Minibinder design against a GyrI-like domain-containing protein

The target is a GyrI-like domain-containing protein from Bacillaceae.

Target sequence: MEIKVIKEEPKILIGISWSGSFSQSYMIPSLFEDFEKRIEEISNKVKEEAIICPFHDRKTDFTYYVTHEVTHIEHIPNGMISLQLPEQKYVKAAHNGKTEDIDNTYIKIFNWMNQNHLKKDYQSLSIEKYLKKDEAINRAKDYKKFEIYVPIL

Starting binder, the first baseline: NNFWFAFKPVIYFMAEFYLELRQEVEESGDEGVQERLEQFEALLRRFRELLRQLVRVAEDNNDPEEMQRLMEQMYAIVEQVMALQ

Folding the sequences together gives this model.
Amino acid sequence: MEIKVIKEEPKILIGISWSGSFSQSYMIPSLFEDFEKRIEEISNKVKEEAIICPFHDRKTDFTYYVTHEVTHIEHIPNGMISLQLPEQKYVKAAHNGKTEDIDNTYIKIFNWMNQNHLKKDYQSLSIEKYLKKDEAINRAKDYKKFEIYVPIL
Amino acid sequence: NNFWFAFKPVIYFMAEFYLELRQEVEESGDEGVQERLEQFEALLRRFRELLRQLVRVAEDNNDPEEMQRLMEQMYAIVEQVMALQ
Repeated sequence: MEIKVIKEEPKILIGISWSGSFSQSYMIPSLFEDFEKRIEEISNKVKEEAIICPFHDRKTDFTYYVTHEVTHIEHIPNGMISLQLPEQKYVKAAHNGKTEDIDNTYIKIFNWMNQNHLKKDYQSLSIEKYLKKDEAINRAKDYKKFEIYVPIL
Repeated sequence: NNFWFAFKPVIYFMAEFYLELRQEVEESGDEGVQERLEQFEALLRRFRELLRQLVRVAEDNNDPEEMQRLMEQMYAIVEQVMALQ
């Protein structure tokens, strides 16, 4: 697994958000499904077809977004929001393997950050990114492929 | 369906907490912290096994009652992890 430090330019995102406790996370699959049904309502999407899921975790709860990147905002569809991501440094990696091994991927990323003396920026959003080209792979129940971005100071 | 999305934020949190515990063990060397780390490691192994079973049920027949039973056990583990904080 390749792990590297990158700097991402600012992004404009349109999508839906949800907040709740970890015990309420069973709601997230329906959010993702709802967003996928409405993705064509979003104008001015960037060429790269991807679903971008920023999230902010706290000890008791978290906020999760399901979005697409746009070049600019003309209209926000009913029930959606806009979110602007600043220029930000991330540790970037990917999960490409069994669904049951996703925890190991995160453990490897956080170990790598510790070994390289990199500190997570708890004031910024972490990101999971799902490329459209990987959609067929992600239909499998036992195998997942997605990108992971951990914000750093 | 995408049941695994339900557990991604939980998995992220657990992995982050695991590394925090390991660092605490390294810094203190305290047997009490070592015992908490061992308890957490056992919980993480059980969570992974339950997720594996959930995937298998989803592939085989997607039985909603069996899926629900497994998810309830997984959320019970999440509660135990939160109690270790």

All structures and binding outcomes here are computational predictions, and none comes from an assay.

For this binder, Tyr12Asn with Glu16Ile is predicted to hinder binding severely. Binder Tyr12, in helix 1, lies against target Phe55, Asp57, Tyr106, Phe110 and Ser126 and hydrogen-bonds to Lys120 and Ser126. The shorter asparagine reaches only Phe55 and Asp57. Isoleucine at binder position 16 still touches target Lys120 and Tyr122 but cannot keep the glutamate's salt bridge and hydrogen bond to them. An underfilled site and lost polar bonds may both contribute, and the baseline stays.

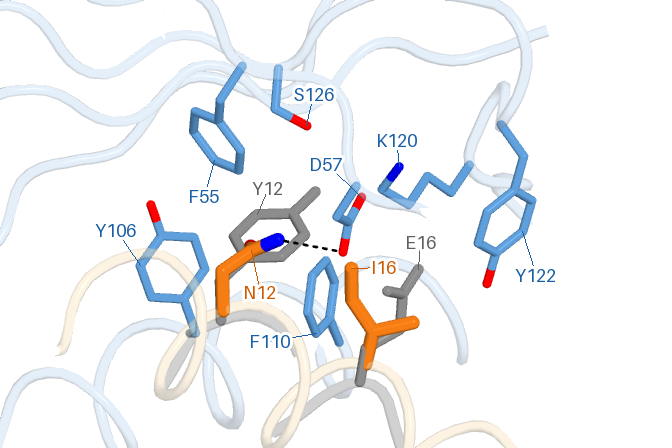
Tyr12Asn and Glu16Ile near target Phe55, Asp57, Phe110 and Lys120, with old side chains gray, new ones orange and target residues blue. The close-ups each come from a single predicted structure, whose polar contacts are dashed; the text counts only contacts that most of the models share.

Predicted binding strength for the Ala6Phe, Leu19Phe variant is lower than for the baseline. Both sites are in helix 1. Binder Phe6 keeps the backbone hydrogen bond to target Ser25 and the contact with Pro29, and adds Tyr26. Binder Leu19 rests on target Ile107, Phe110 and Asn111, whereas phenylalanine keeps only Phe110 and reaches Asn114. The ring may be too bulky to sit where leucine does. Neither mutation is kept.

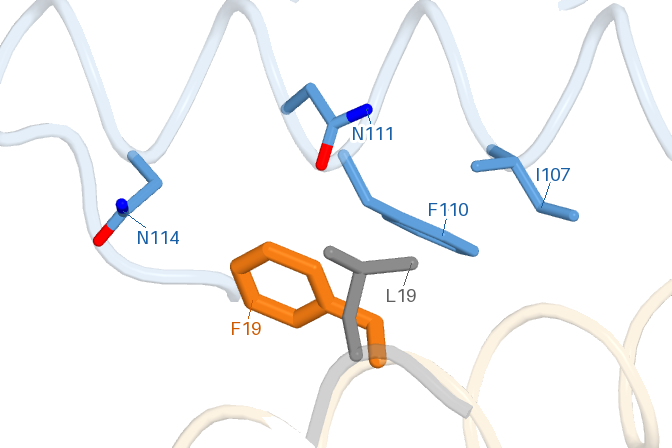
Leu19Phe beside target Ile107, Phe110, Asn111 and Asn114.

Should Leu19Lys and Glu59Asp be adopted, the target is expected to be held much more weakly. Binder Lys19 touches only target Phe110, and its charge is probably a poor match for this largely nonpolar patch. In helix 2, binder Glu59 lies along target Lys141 and Asp142, while the shorter aspartate only grazes Lys141. Both positions lose contact, and the pair is dropped.

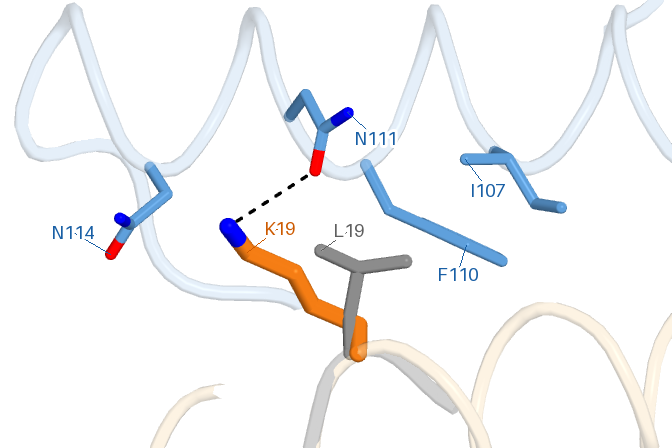
Leu19Lys with target Ile107, Phe110, Asn111 and Asn114.

Tyr12Gly with Phe13Glu is predicted to hinder binding greatly. Glycine leaves the binder's Tyr12 site nearly empty, with faint contact to target Tyr106 and Phe110, and it also tends to destabilize helices. Binder Glu13 gives up the phenylalanine's contact with target Phe22 and brushes the like-charged Asp57. Helix 1 thus loses much of its hydrophobic contact, a likely reason for the drop. The baseline is unchanged.

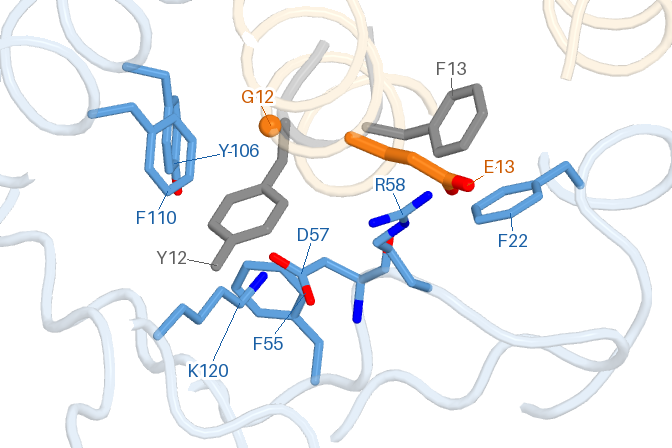
Tyr12Gly and Phe13Glu among target Phe22, Phe55, Asp57, Tyr106 and Phe110.

Computed binding strength for the Ala6Arg, Leu51Asn variant is far below the baseline's. Binder Arg6 retains the alanine's contacts and adds target Tyr26. In helix 2, binder Leu51 leans on target Glu100, but asparagine hardly reaches it or Thr99. Losing that nonpolar side chain may matter, as may crowding at position 6, and the pairing cannot separate them. Both are discarded.

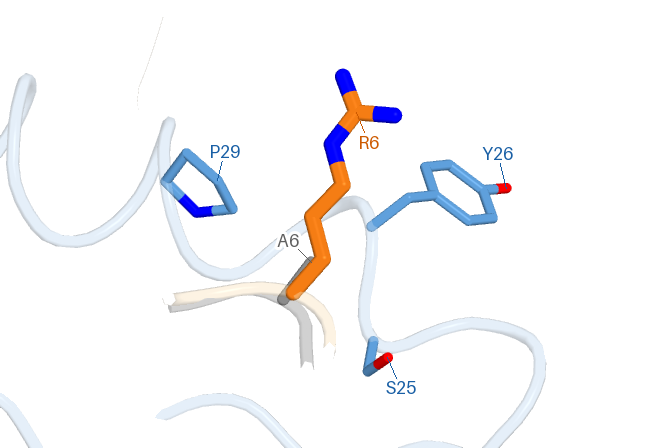
Ala6Arg next to target Ser25, Tyr26 and Pro29.

With Phe5Tyr and Glu79Asp adopted, the target is predicted to be held more tightly. Binder Tyr5, in helix 1, meets target Pro29, Phe32 and Tyr130 just as phenylalanine does. In helix 3, binder Glu79 has no steady partner, whereas aspartate hydrogen-bonds to target Ser23, and nearby binder Tyr75 gains contact with target Tyr26. Better anchoring of helix 3 is a plausible cause, although neither mutation is tested alone. This variant becomes the baseline.

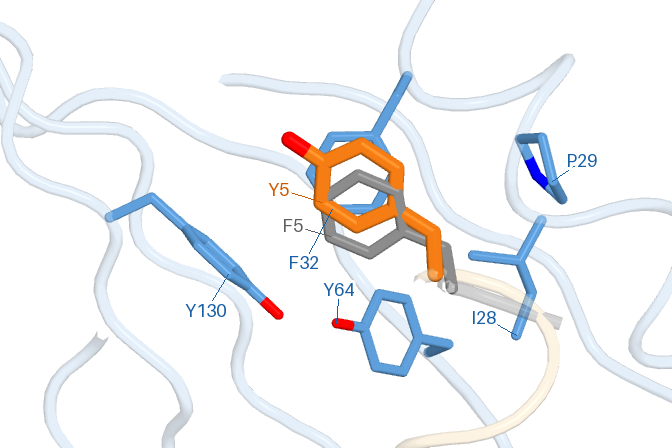
Phe5Tyr against target Pro29, Phe32 and Tyr130.

For this binder, Ala58Thr with Tyr75Phe hinders predicted binding. Binder position 58, in helix 2, touches target Lys141 with either side chain. Binder Phe75 still lies against target Ser23 and Tyr26, but without the hydroxyl it loses the hydrogen bonds to Ser25 and the Tyr26 backbone. Those bonds are the likeliest explanation, and the baseline stands.

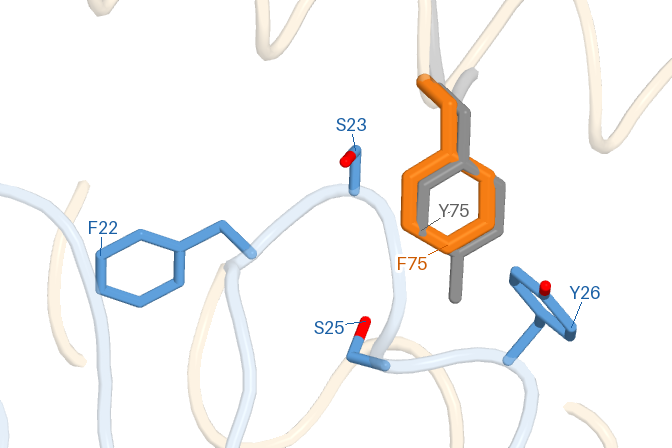
Tyr75Phe beside target Ser23, Ser25 and Tyr26.

Predicted binding for the Val10Leu, Arg48Tyr variant is much weaker than for the baseline. In the baseline, binder Val10 in helix 1 touches target Phe22, and binder Arg48 in helix 2 forms salt bridges with target Asp101 and Asp103 and a hydrogen bond to Asn104. The variant cannot be placed reliably on the target, so its contacts are unknown. Removing a positive charge from this acidic patch is a reasonable suspect, but the larger leucine could also interfere. Neither is carried forward.

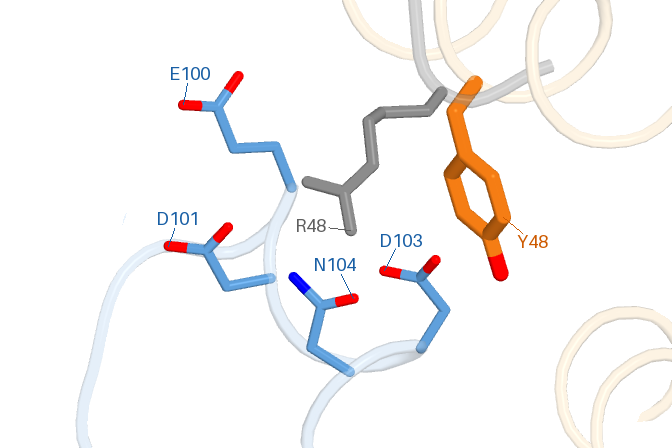
Arg48Tyr with target Glu100, Asp101, Asp103 and Asn104.

Should Lys8Glu and Tyr18Arg be adopted, the modelled hold on the target weakens. Binder Lys8, in helix 1, forms a salt bridge with target Glu128. Glutamate hydrogen-bonds to target Tyr106 and Tyr130 but puts a negative charge beside Glu128. Further along the helix, binder Arg18 keeps the tyrosine's contact with target Ile107. The charge reversal seems the more probable cause, and the pair is set aside.

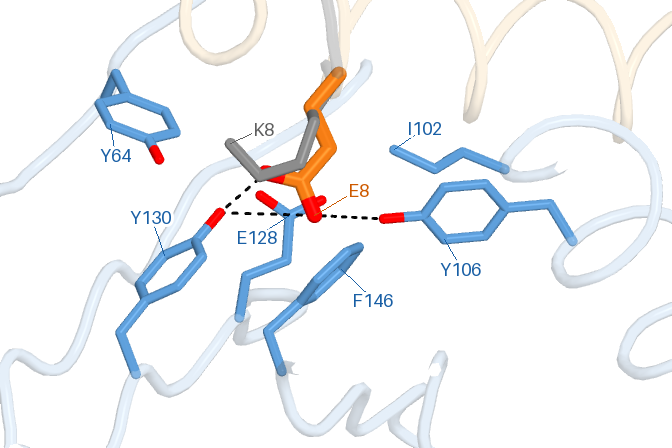
Lys8Glu near target Tyr106, Glu128, Tyr130 and Phe146.

Leu19Tyr with Tyr75Phe is predicted to hinder binding badly. Like phenylalanine before it, binder Tyr19 leaves target Ile107 and Asn111 and sits against Phe110 and Asn114. Binder Phe75 again lacks its hydrogen bonds, and here touches only target Ser23. Weakened contact on helices 1 and 3 together may explain the size of the loss. The baseline remains.

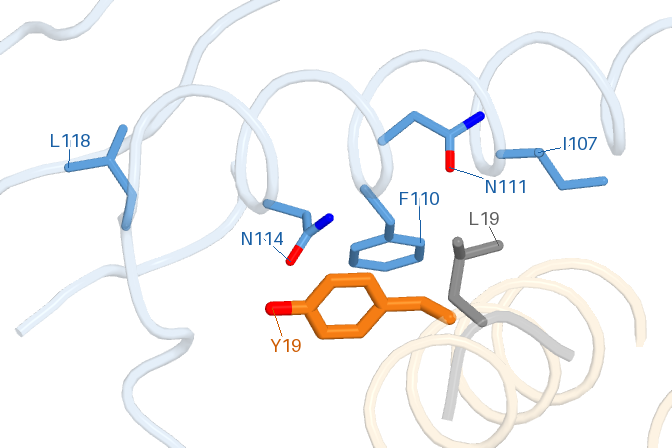
Leu19Tyr with target Ile107, Phe110, Asn111 and Asn114.

Computed binding strength for the Leu19Gln, Glu59Gln variant is about level with the baseline. Binder Gln19 loses target Ile107 but keeps Phe110 and Asn111. Binder Gln59 still spans target Lys141 and Asp142, and replaces the glutamate's like-charge pairing with Asp142 by a hydrogen bond. A loss and a gain may cancel, or both changes may matter little. The variant is not adopted.

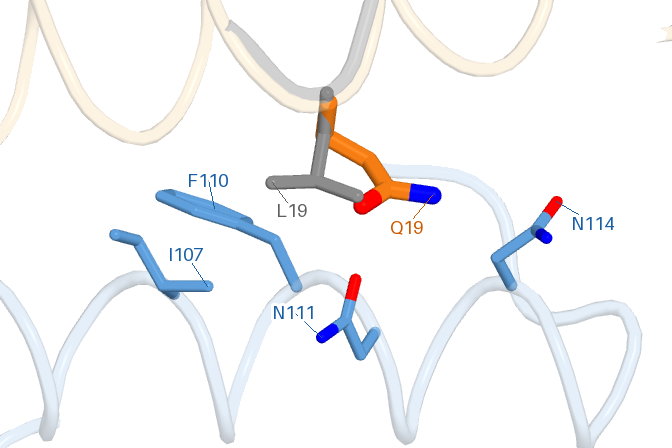
Leu19Gln beside target Ile107, Phe110 and Asn111.

With Ala6Trp and Phe13Leu in place, the target is expected to be held far more weakly. Binder Trp6 adds contact with target Ser25 and Tyr26, including another hydrogen bond to Ser25, and binder Leu13 still touches target Phe22. Elsewhere, however, binder Trp4 loses target Phe146, binder Val10 loses target Phe22, and binder Tyr75 loses its bond to target Ser25. The large indole may push the binder out of its seat. Both mutations are dropped.

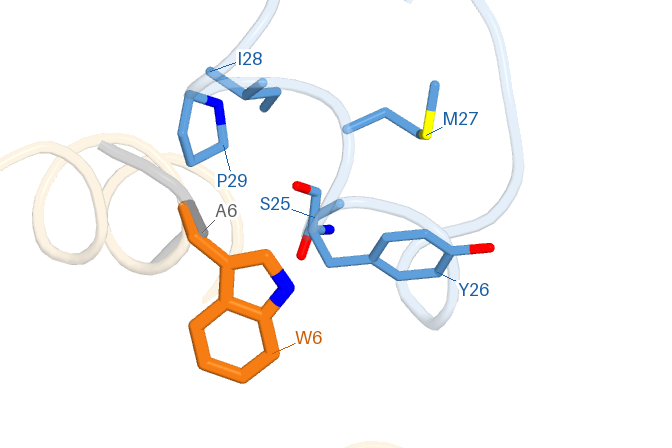
Ala6Trp against target Ser25, Tyr26 and Pro29.

For this binder, Glu16Lys with Arg48His is computed to hinder binding. Binder Lys16 gains a salt bridge with target Asp57 but gives up the bonds to Lys120 and Tyr122, and binder Tyr12 also loses its bond to target Lys120. Binder His48 hydrogen-bonds to target Asp103 and the Glu100 backbone in place of the arginine's salt bridges. The new interactions apparently do not repay the old, so the baseline stays.

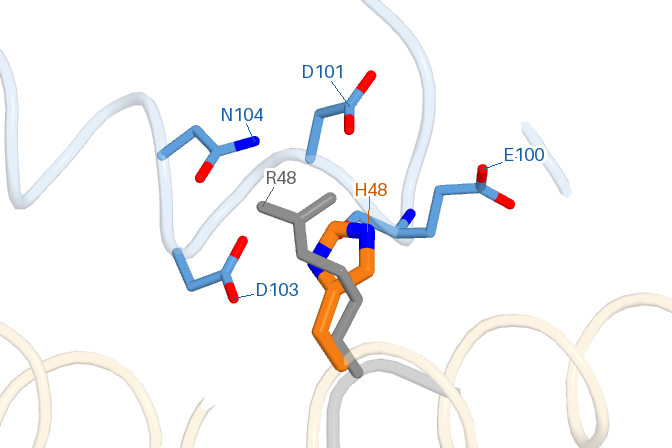
Arg48His among target Glu100, Asp101, Asp103 and Asn104.

Predicted binding strength for the Tyr5Trp, Ala58Val variant falls below the baseline's. Binder Trp5 touches the same target Pro29, Phe32 and Tyr130, and binder Val58 still touches target Lys141. Only small shifts appear elsewhere, so the contacts do not explain the decline. Neither enlargement is kept.

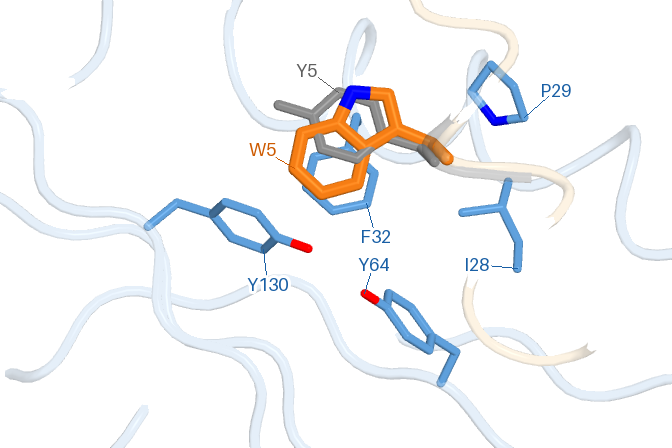
Tyr5Trp beside target Pro29, Phe32 and Tyr130.

Should Phe13Met and Leu19Val be adopted, the target is predicted to be held more tightly. Binder Met13 maintains the contact with target Phe22. Binder Val19 keeps target Ile107 and Phe110 while releasing Asn111, and binder Gln23 gains a hydrogen bond to target Asn114. A flexible methionine and a compact valine may let helix 1 settle better, though the credit cannot be divided between them. This variant is the new baseline.

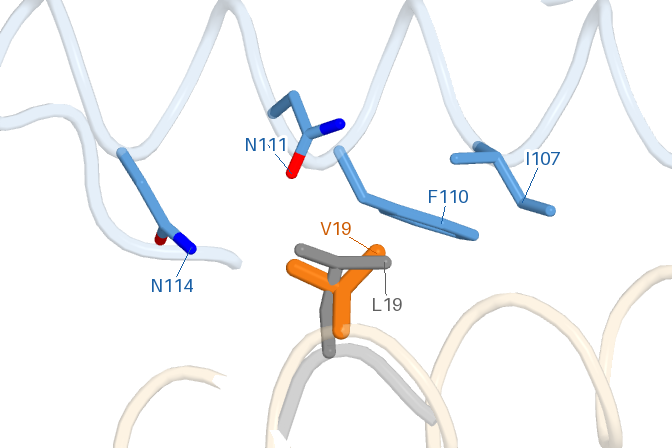
Leu19Val with target Ile107, Phe110, Asn111 and Asn114.

Pro9Gln with Tyr12Arg is predicted to be roughly binding-neutral. Binder Pro9, in helix 1, touches target Ile28, Phe62 and Tyr64. Glutamine trades Ile28 for Phe55 and hydrogen-bonds to Glu128. Binder Arg12 loses the tyrosine's hydrogen bonds and approaches the like-charged target Lys120, but forms a salt bridge with Asp57. Unlike asparagine or glycine, it still spans target Phe55, Tyr106 and Phe110, which suggests that filling this site matters, although binder Gln9 may be compensating. The baseline is retained.

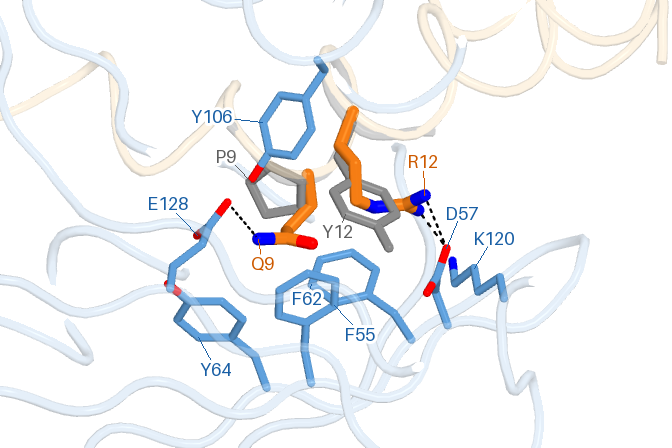
Tyr12Arg and Pro9Gln among target Phe55, Asp57, Phe62, Tyr64, Tyr106 and Glu128.

Modelled binding strength for the Arg22Glu, Leu51Phe variant is about the same as the baseline's. Binder position 22, in helix 1, only skims target Asn111 with either charge. Binder Phe51 covers target Thr99 and Glu100 as leucine does. With these contacts essentially unchanged, both sites appear tolerant of the swaps, and neither is carried forward.

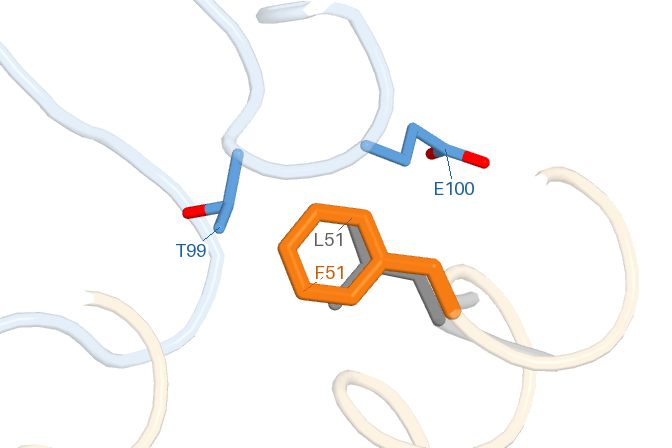
Leu51Phe next to target Thr99 and Glu100.

The best design overall carries Phe5Tyr, Phe13Met, Leu19Val and Glu79Asp. It is predicted to bind better than the starting binder, with a confidently modelled interface.

Final binder sequence: NNFWYAFKPVIYMMAEFYVELRQEVEESGDEGVQERLEQFEALLRRFRELLRQLVRVAEDNNDPEEMQRLMEQMYAIVDQVMALQ

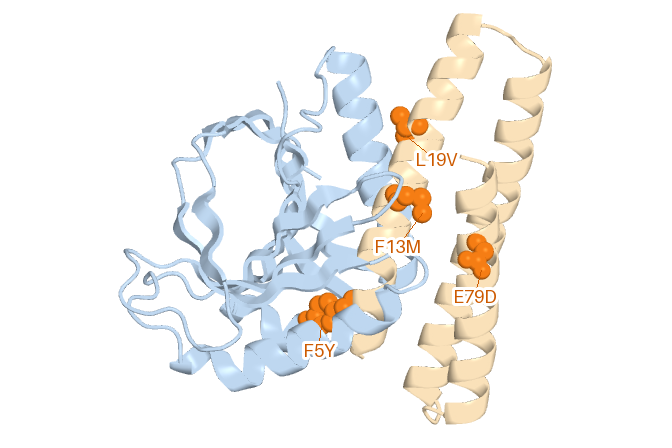
The whole final complex, with the target pale blue, the binder pale orange and side chains that differ from the start as orange spheres.

The predictions favor a binder whose helix 1 carries most of the interface, though the mutations come in pairs and each position's preference is an inference. Aromatic binder Trp4 and Tyr5 flank target Tyr130, and binder Lys8 supplies a positive charge for target Glu128. Binder position 12 needs a large side chain, tyrosine or possibly arginine, across target Phe55, Tyr106 and Phe110, with binder Glu16 alongside to pair with target Lys120. Binder Met13 suits target Phe22, and a compact residue such as valine at binder position 19 suits target Ile107 and Phe110.

On helix 2, the predictions favor binder Arg48 against target Asp101 and Asp103, leucine or phenylalanine at position 51, and glutamate or glutamine at 59. On helix 3, they favor the hydroxyl of binder Tyr75 for target Ser25 and Tyr26, and binder Asp79 for target Ser23. They argue against enlarging binder Ala6 or Ala58, shrinking position 12, reversing the charge at 8 or 16, and putting an aromatic ring or lysine at 19.